# Designing a minibinder for a RiboL-PSP-HEPN protein

The target is a RiboL-PSP-HEPN domain-containing protein from Gammaproteobacteria, and the sequence used here may be just one domain of it. The site of interest combines a helical surface with nearby loops.

Target sequence: MSLYERFQSRMSAVDKLVNMYRELCSARGILPRGRLDEAHSDLLWLPRSAVAFSLAAMDAYVDEVVTDKLGEYRACVSLYVPMKNVLEQPASATCSSLCMHPSPTPDTDRGTRIWVDPSQPSGRTSLSFKSPEELIAAYRLLGHADIIESIAAIWPGPACTPTDIKQKLNVLIQRRNQITYEGDRDPEGHIRQIHPHYATRCKSFIENMVIRLHRVAYEP

Starting binder, with 64 residues and three helices: SSEDSEKIRSALLDKLDDAIDGGDSDAEIIAVMEAAMKFLAENSDSSENRKLLADLEETKIFVK

On the target, the helices contribute hydrophobic and aromatic side chains (V171, L172, Y198, F205) alongside positively charged ones (K168, R175, R201). The loops add R33, R35 and a stretch from D186 to H195.

Every structure and outcome below is computed, and none has been measured. Each round makes one replacement in the baseline, meaning the best design so far.

## Round 1: V63->L

Binder V63, at the end of helix 3, becomes the larger leucine. The starting design has no reliable placement on the target, so the valine has no contacts to describe.

The replacement is predicted to leave binding unchanged. The binder still cannot be placed with confidence, and the starting design remains the baseline.

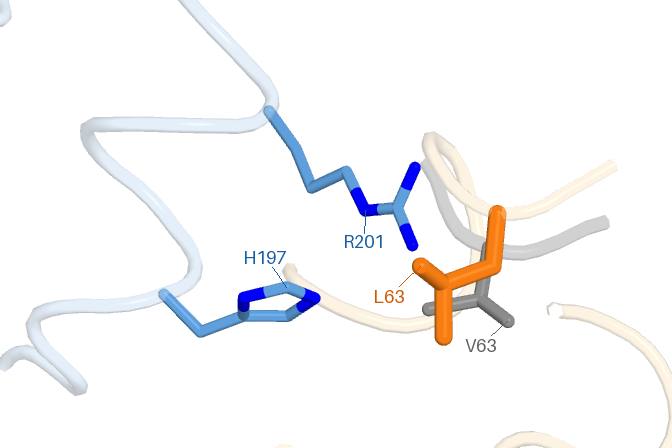
V63->L with target H197 and R201, showing the old side chain in gray, the new one in orange and target residues in blue. Each close-up shows one of several predicted models, with close polar atoms joined by dashes; the text follows the consensus of the predictions, so the two can differ.

## Round 2: K64->R

The binder's terminal residue, K64, lies just past helix 3 and likewise has no dependable contacts. Arginine keeps its positive charge.

This is expected to neither help nor hurt. R64 only grazes target Q167 and K168, probably too lightly to anchor anything, and the replacement is dropped.

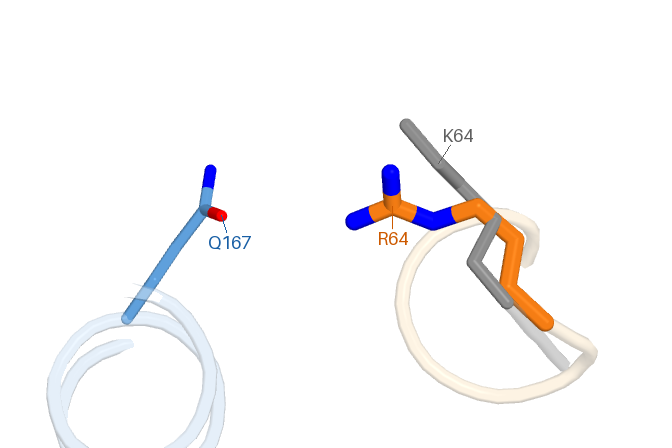
K64->R shown with target Q167.

## Round 3: D55->M

Binder D55, in the middle of helix 3, also has no assignable partner. Methionine replaces its short, negatively charged side chain with a longer, neutral one.

The new design is predicted to bind far more tightly. It now takes a defined position, with M55 resting against target loop residues Q193, I194 and H195. That packing may contribute, but so may simply losing the aspartate, which is costly to shield from water and is a poor helix former. D55->M enters the baseline.

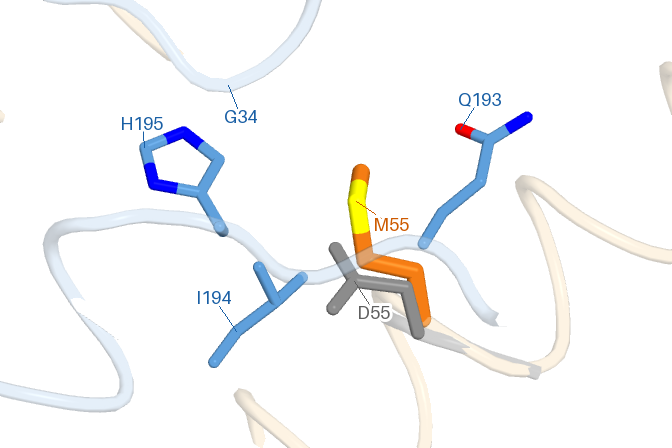
D55->M shown with target G34, Q193, I194 and H195.

## Round 4: I61->L

Further along helix 3, binder I61 leans on target K168 and V171. Leucine is the same size but branches at a different carbon.

Predicted binding stays about level. L61 keeps both partners and adds Q167, while binder K51 loses its packing against target H190 and binder F62 loses V171. The gains and losses may cancel, and I61 stays.

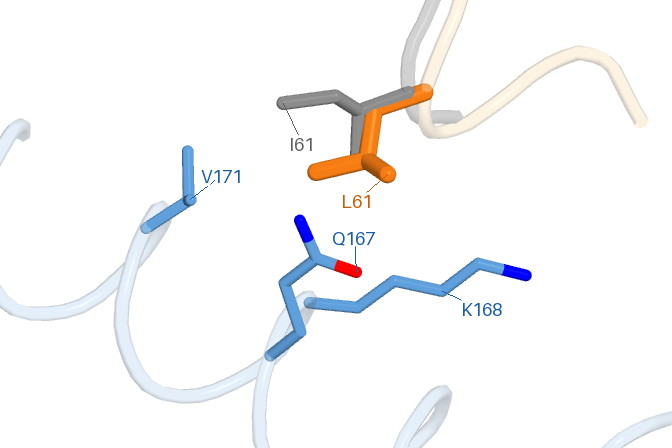
I61->L shown with target Q167, K168 and V171.

## Round 5: F62->M

Binder F62, on helix 3, sits among target K168, V171, L172, Y198, R201, C202 and F205. Methionine trades its rigid ring for a flexible hydrophobic chain.

The replacement is predicted to strengthen binding. M62 touches K168, L172, Y198, R201 and F205, but not V171 or C202. Nearby, binder I61 gains contact with target Q167, while binder E58 loses its packing against R175 and its hydrogen bond to Y198.

These contacts alone do not explain the gain. Perhaps a flexible chain fits the pocket with less strain than a ring. F62->M joins D55->M in the baseline.

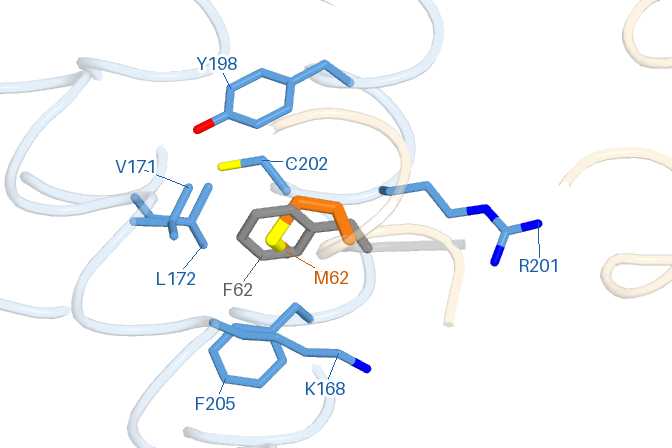
F62->M shown with target K168, V171, L172, Y198, R201, C202 and F205.

## Round 6: T59->V

On helix 3, binder T59 lies against target Y198. Valine has a similar shape, with a methyl in place of the hydroxyl.

Little change in binding is expected. V59 touches H195 as well as Y198, but the backbone of binder V63 loses its hydrogen bond to target R201. The hydroxyl seems dispensable, though removing it brings no advantage, so T59 stays.

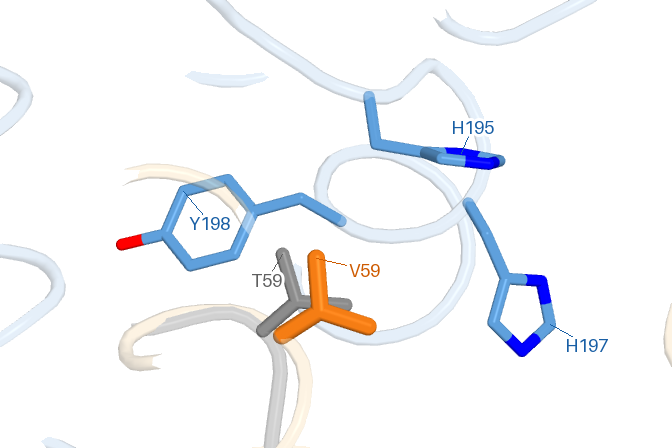
T59->V shown with target H195, H197 and Y198.

## Round 7: M62->E

Binder M62 is surrounded by target K168, L172, Y198, R201 and F205, a mix of positive and hydrophobic side chains. Glutamate offers a similar reach and a negative charge.

This design is predicted to bind far more weakly, and it no longer has a reliable position on the target. The likely cause is a charge buried against L172, Y198 and F205, at a cost that K168 and R201 apparently cannot repay. The baseline keeps M62.

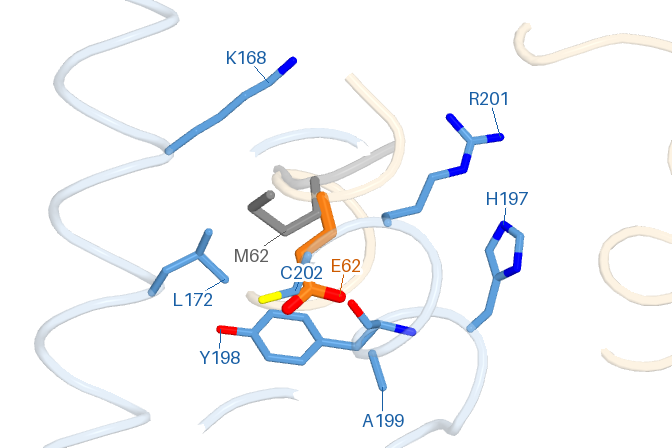
M62->E laid onto the earlier design's pose, with target residues including K168, L172, Y198 and R201.

## Round 8: K51->Q

Early in helix 3, binder K51 rests against target H190 and hydrogen bonds to it. Glutamine is polar too, but uncharged.

The replacement is predicted to be harmless, without improving binding. Q51 hydrogen bonds to target D186 and the backbone of Q193, while binder S47 takes over the bond to H190. One polar arrangement seems as good as the other, and K51 is retained.

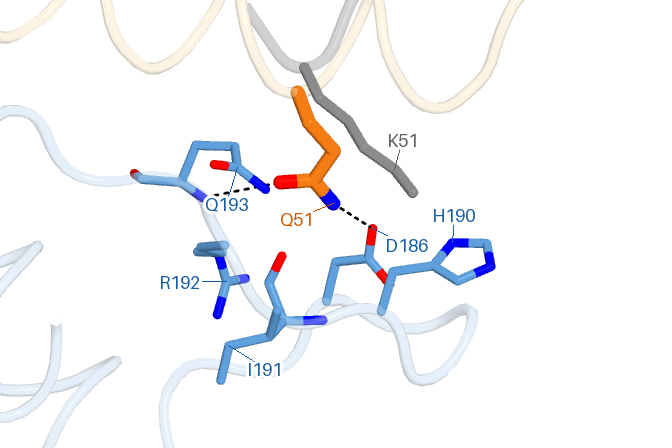
K51->Q shown with target D186, H190, I191, R192 and Q193.

## Round 9: V63->L

The replacement from round 1 returns on the current baseline. Here binder V63 lies against target R201 and hydrogen bonds to it through the backbone.

Predicted binding is about the same. L63 still touches R201 but lacks the hydrogen bond, and binder K51 loses its contacts with target H190. Those interactions appear not to be decisive. V63 stays.

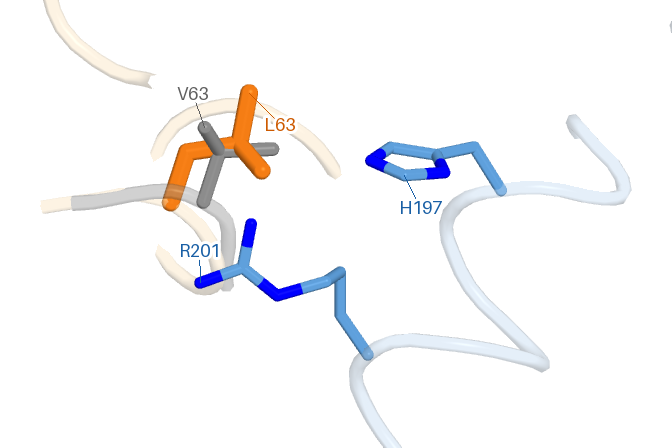
V63->L shown with target H197 and R201.

## Round 10: D21->E

Over on helix 1, binder D21 forms a salt bridge with target R33. Glutamate carries the same charge one carbon further out.

The extra length is expected to make no real difference. E21 pairs with target R22 instead, and binder D17 forms a bridge to R33. The acidic residues of this helix seem able to cover for one another. The baseline keeps D21.

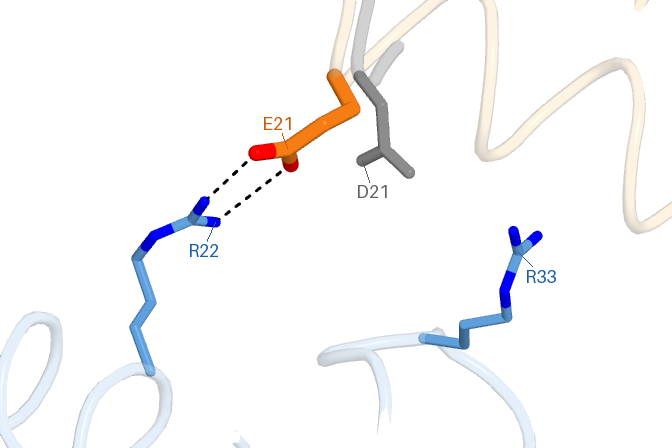
D21->E shown with target R22 and R33.

## Round 11: E48->D

Binder E48, near the start of helix 3, only brushes target R35 and Q193. Aspartate shortens it while keeping the charge.

The predicted effect is neutral. D48 has no consistent contact with the target, which suggests there was little to lose at this edge. The replacement is set aside.

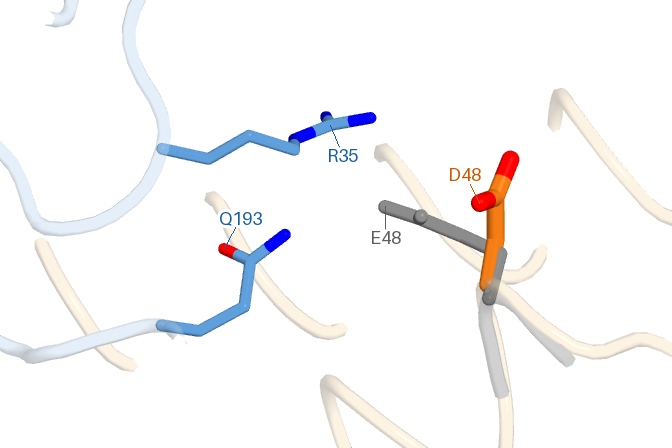
E48->D shown with target R35 and Q193.

## Round 12: S10->E

On helix 1, binder S10 makes glancing contact with target R35. Glutamate brings a negative charge toward that arginine.

The design is predicted to bind about as tightly as before. E10 does form a salt bridge with R35, but such pairs often gain little when exposed, because water already satisfies both charges. That may be the case here, and S10 stays.

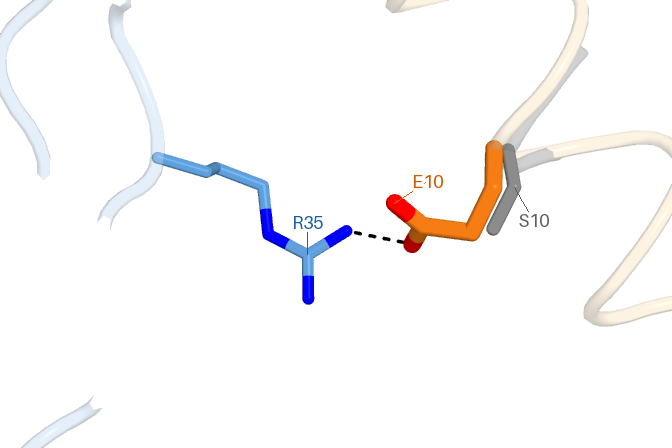
S10->E shown with target R35.

## Round 13: M55->A

Binder M55 lies along target Q193, I194 and H195. Alanine cuts its side chain back to a methyl group.

The trim is predicted to be harmless. A55 touches only Q193, which binder L52 now also reaches, and binder K51 loses its hold on target H190.

This sharpens the reading of round 3. Since alanine does about as well as methionine, the large gain probably came from exchanging aspartate for a neutral, helix-friendly residue, with the long side chain adding little. With no improvement from alanine, M55 remains.

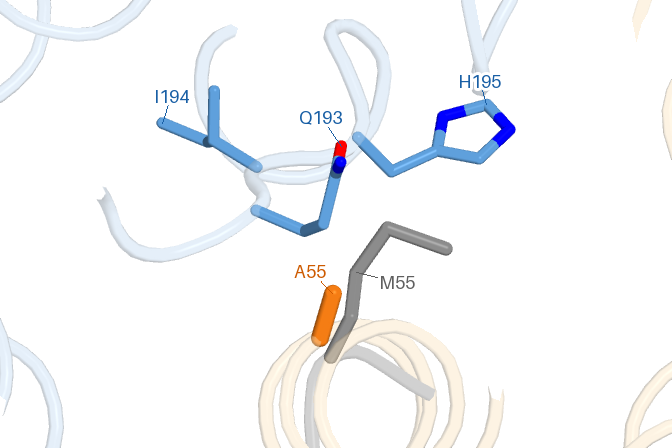
M55->A shown with target Q193, I194 and H195.

## Round 14: L13->A

Binder L13, on helix 1, sits against target R35. Alanine removes most of its bulk.

Binding is expected to hold steady. A13 still touches R35 and binder E6 gains a salt bridge to it, while binder T59 loses contact with target Y198. A large side chain seems unnecessary here, but the baseline is unchanged.

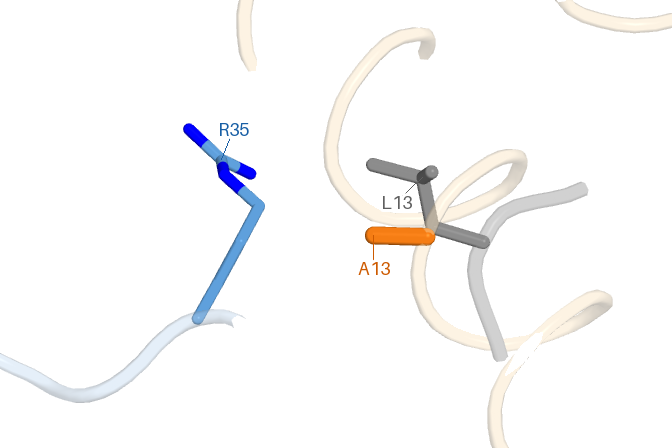
L13->A shown with target R35.

## Round 15: I20->V

Also on helix 1, binder I20 contacts target H197. Valine is one carbon smaller.

This is predicted to neither strengthen nor weaken binding. V20 still reaches H197, and binder D17 gains a salt bridge with target R33. The shorter side chain apparently does the same job, and I20 is kept.

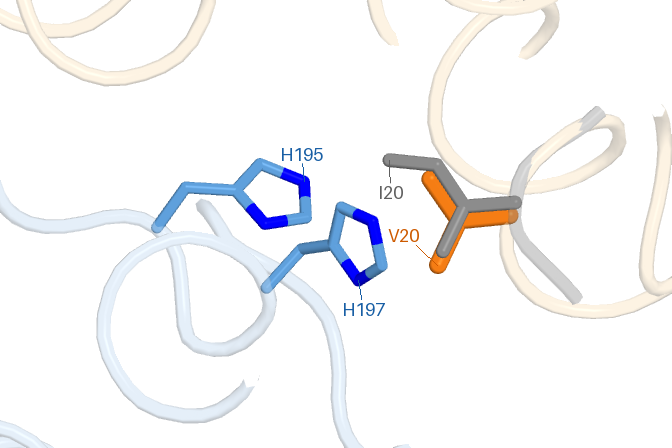
I20->V shown with target H195 and H197.

## Round 16: S10->R

Binder S10, at the fringe of target R35, now becomes a positively charged arginine.

No appreciable change in binding is predicted. R10 makes no lasting contact with the target, perhaps because it can turn toward water and avoid the like charge. With serine, glutamate and arginine faring alike, this position seems indifferent to charge. S10 stays.

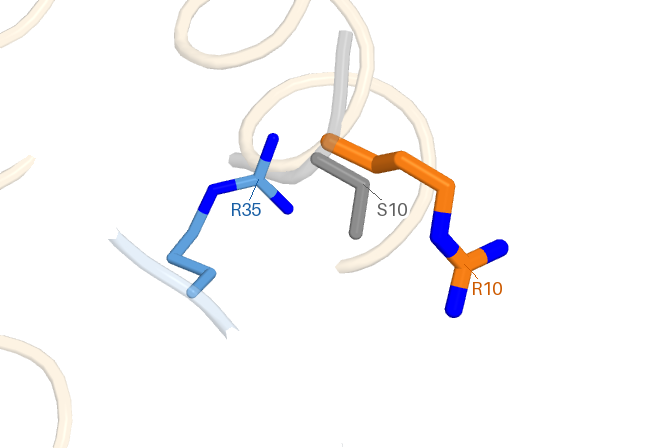
S10->R shown with target R35.

## The resulting design: D55->M and F62->M

The best design is the one from round 5, carrying D55->M and F62->M. It is predicted to bind far more tightly than the start, with a confidently modelled interface.

Final sequence: SSEDSEKIRSALLDKLDDAIDGGDSDAEIIAVMEAAMKFLAENSDSSENRKLLAMLEETKIMVK

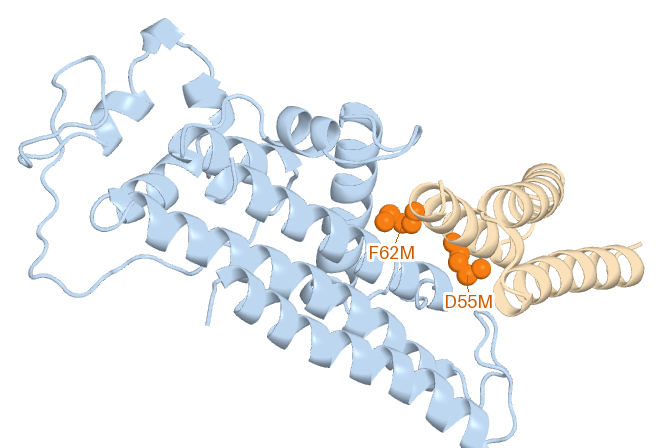
The whole final complex, with the target in pale blue, the binder in pale orange and the side chains from D55->M and F62->M as orange spheres.

## What this target wants from a binder

The predictions favor an interface built on binder helix 3, where positions 62 and 55 matter most among those tried. Position 62 needs a hydrophobic side chain for the pocket around target L172, Y198 and F205, and methionine is preferred to phenylalanine. Position 55, facing the target loop from Q193 to H195, appears to need a neutral, helix-friendly residue, with methionine and alanine both serving.

Around them, binder position 61 accepts isoleucine or leucine against target K168 and V171, and position 59 accepts threonine or valine against Y198. Acidic residues complement the target's arginines: binder E58 pairs with R175, D26 with R201, and D14, D18 and D21 with R33. None of these charges was removed, so their individual worth is unknown.

The main things to avoid are glutamate at binder position 62 and aspartate at 55, even though the site is rich in positive charge. Changes at the edges, whether adding a salt bridge or trimming a side chain, are predicted to do little.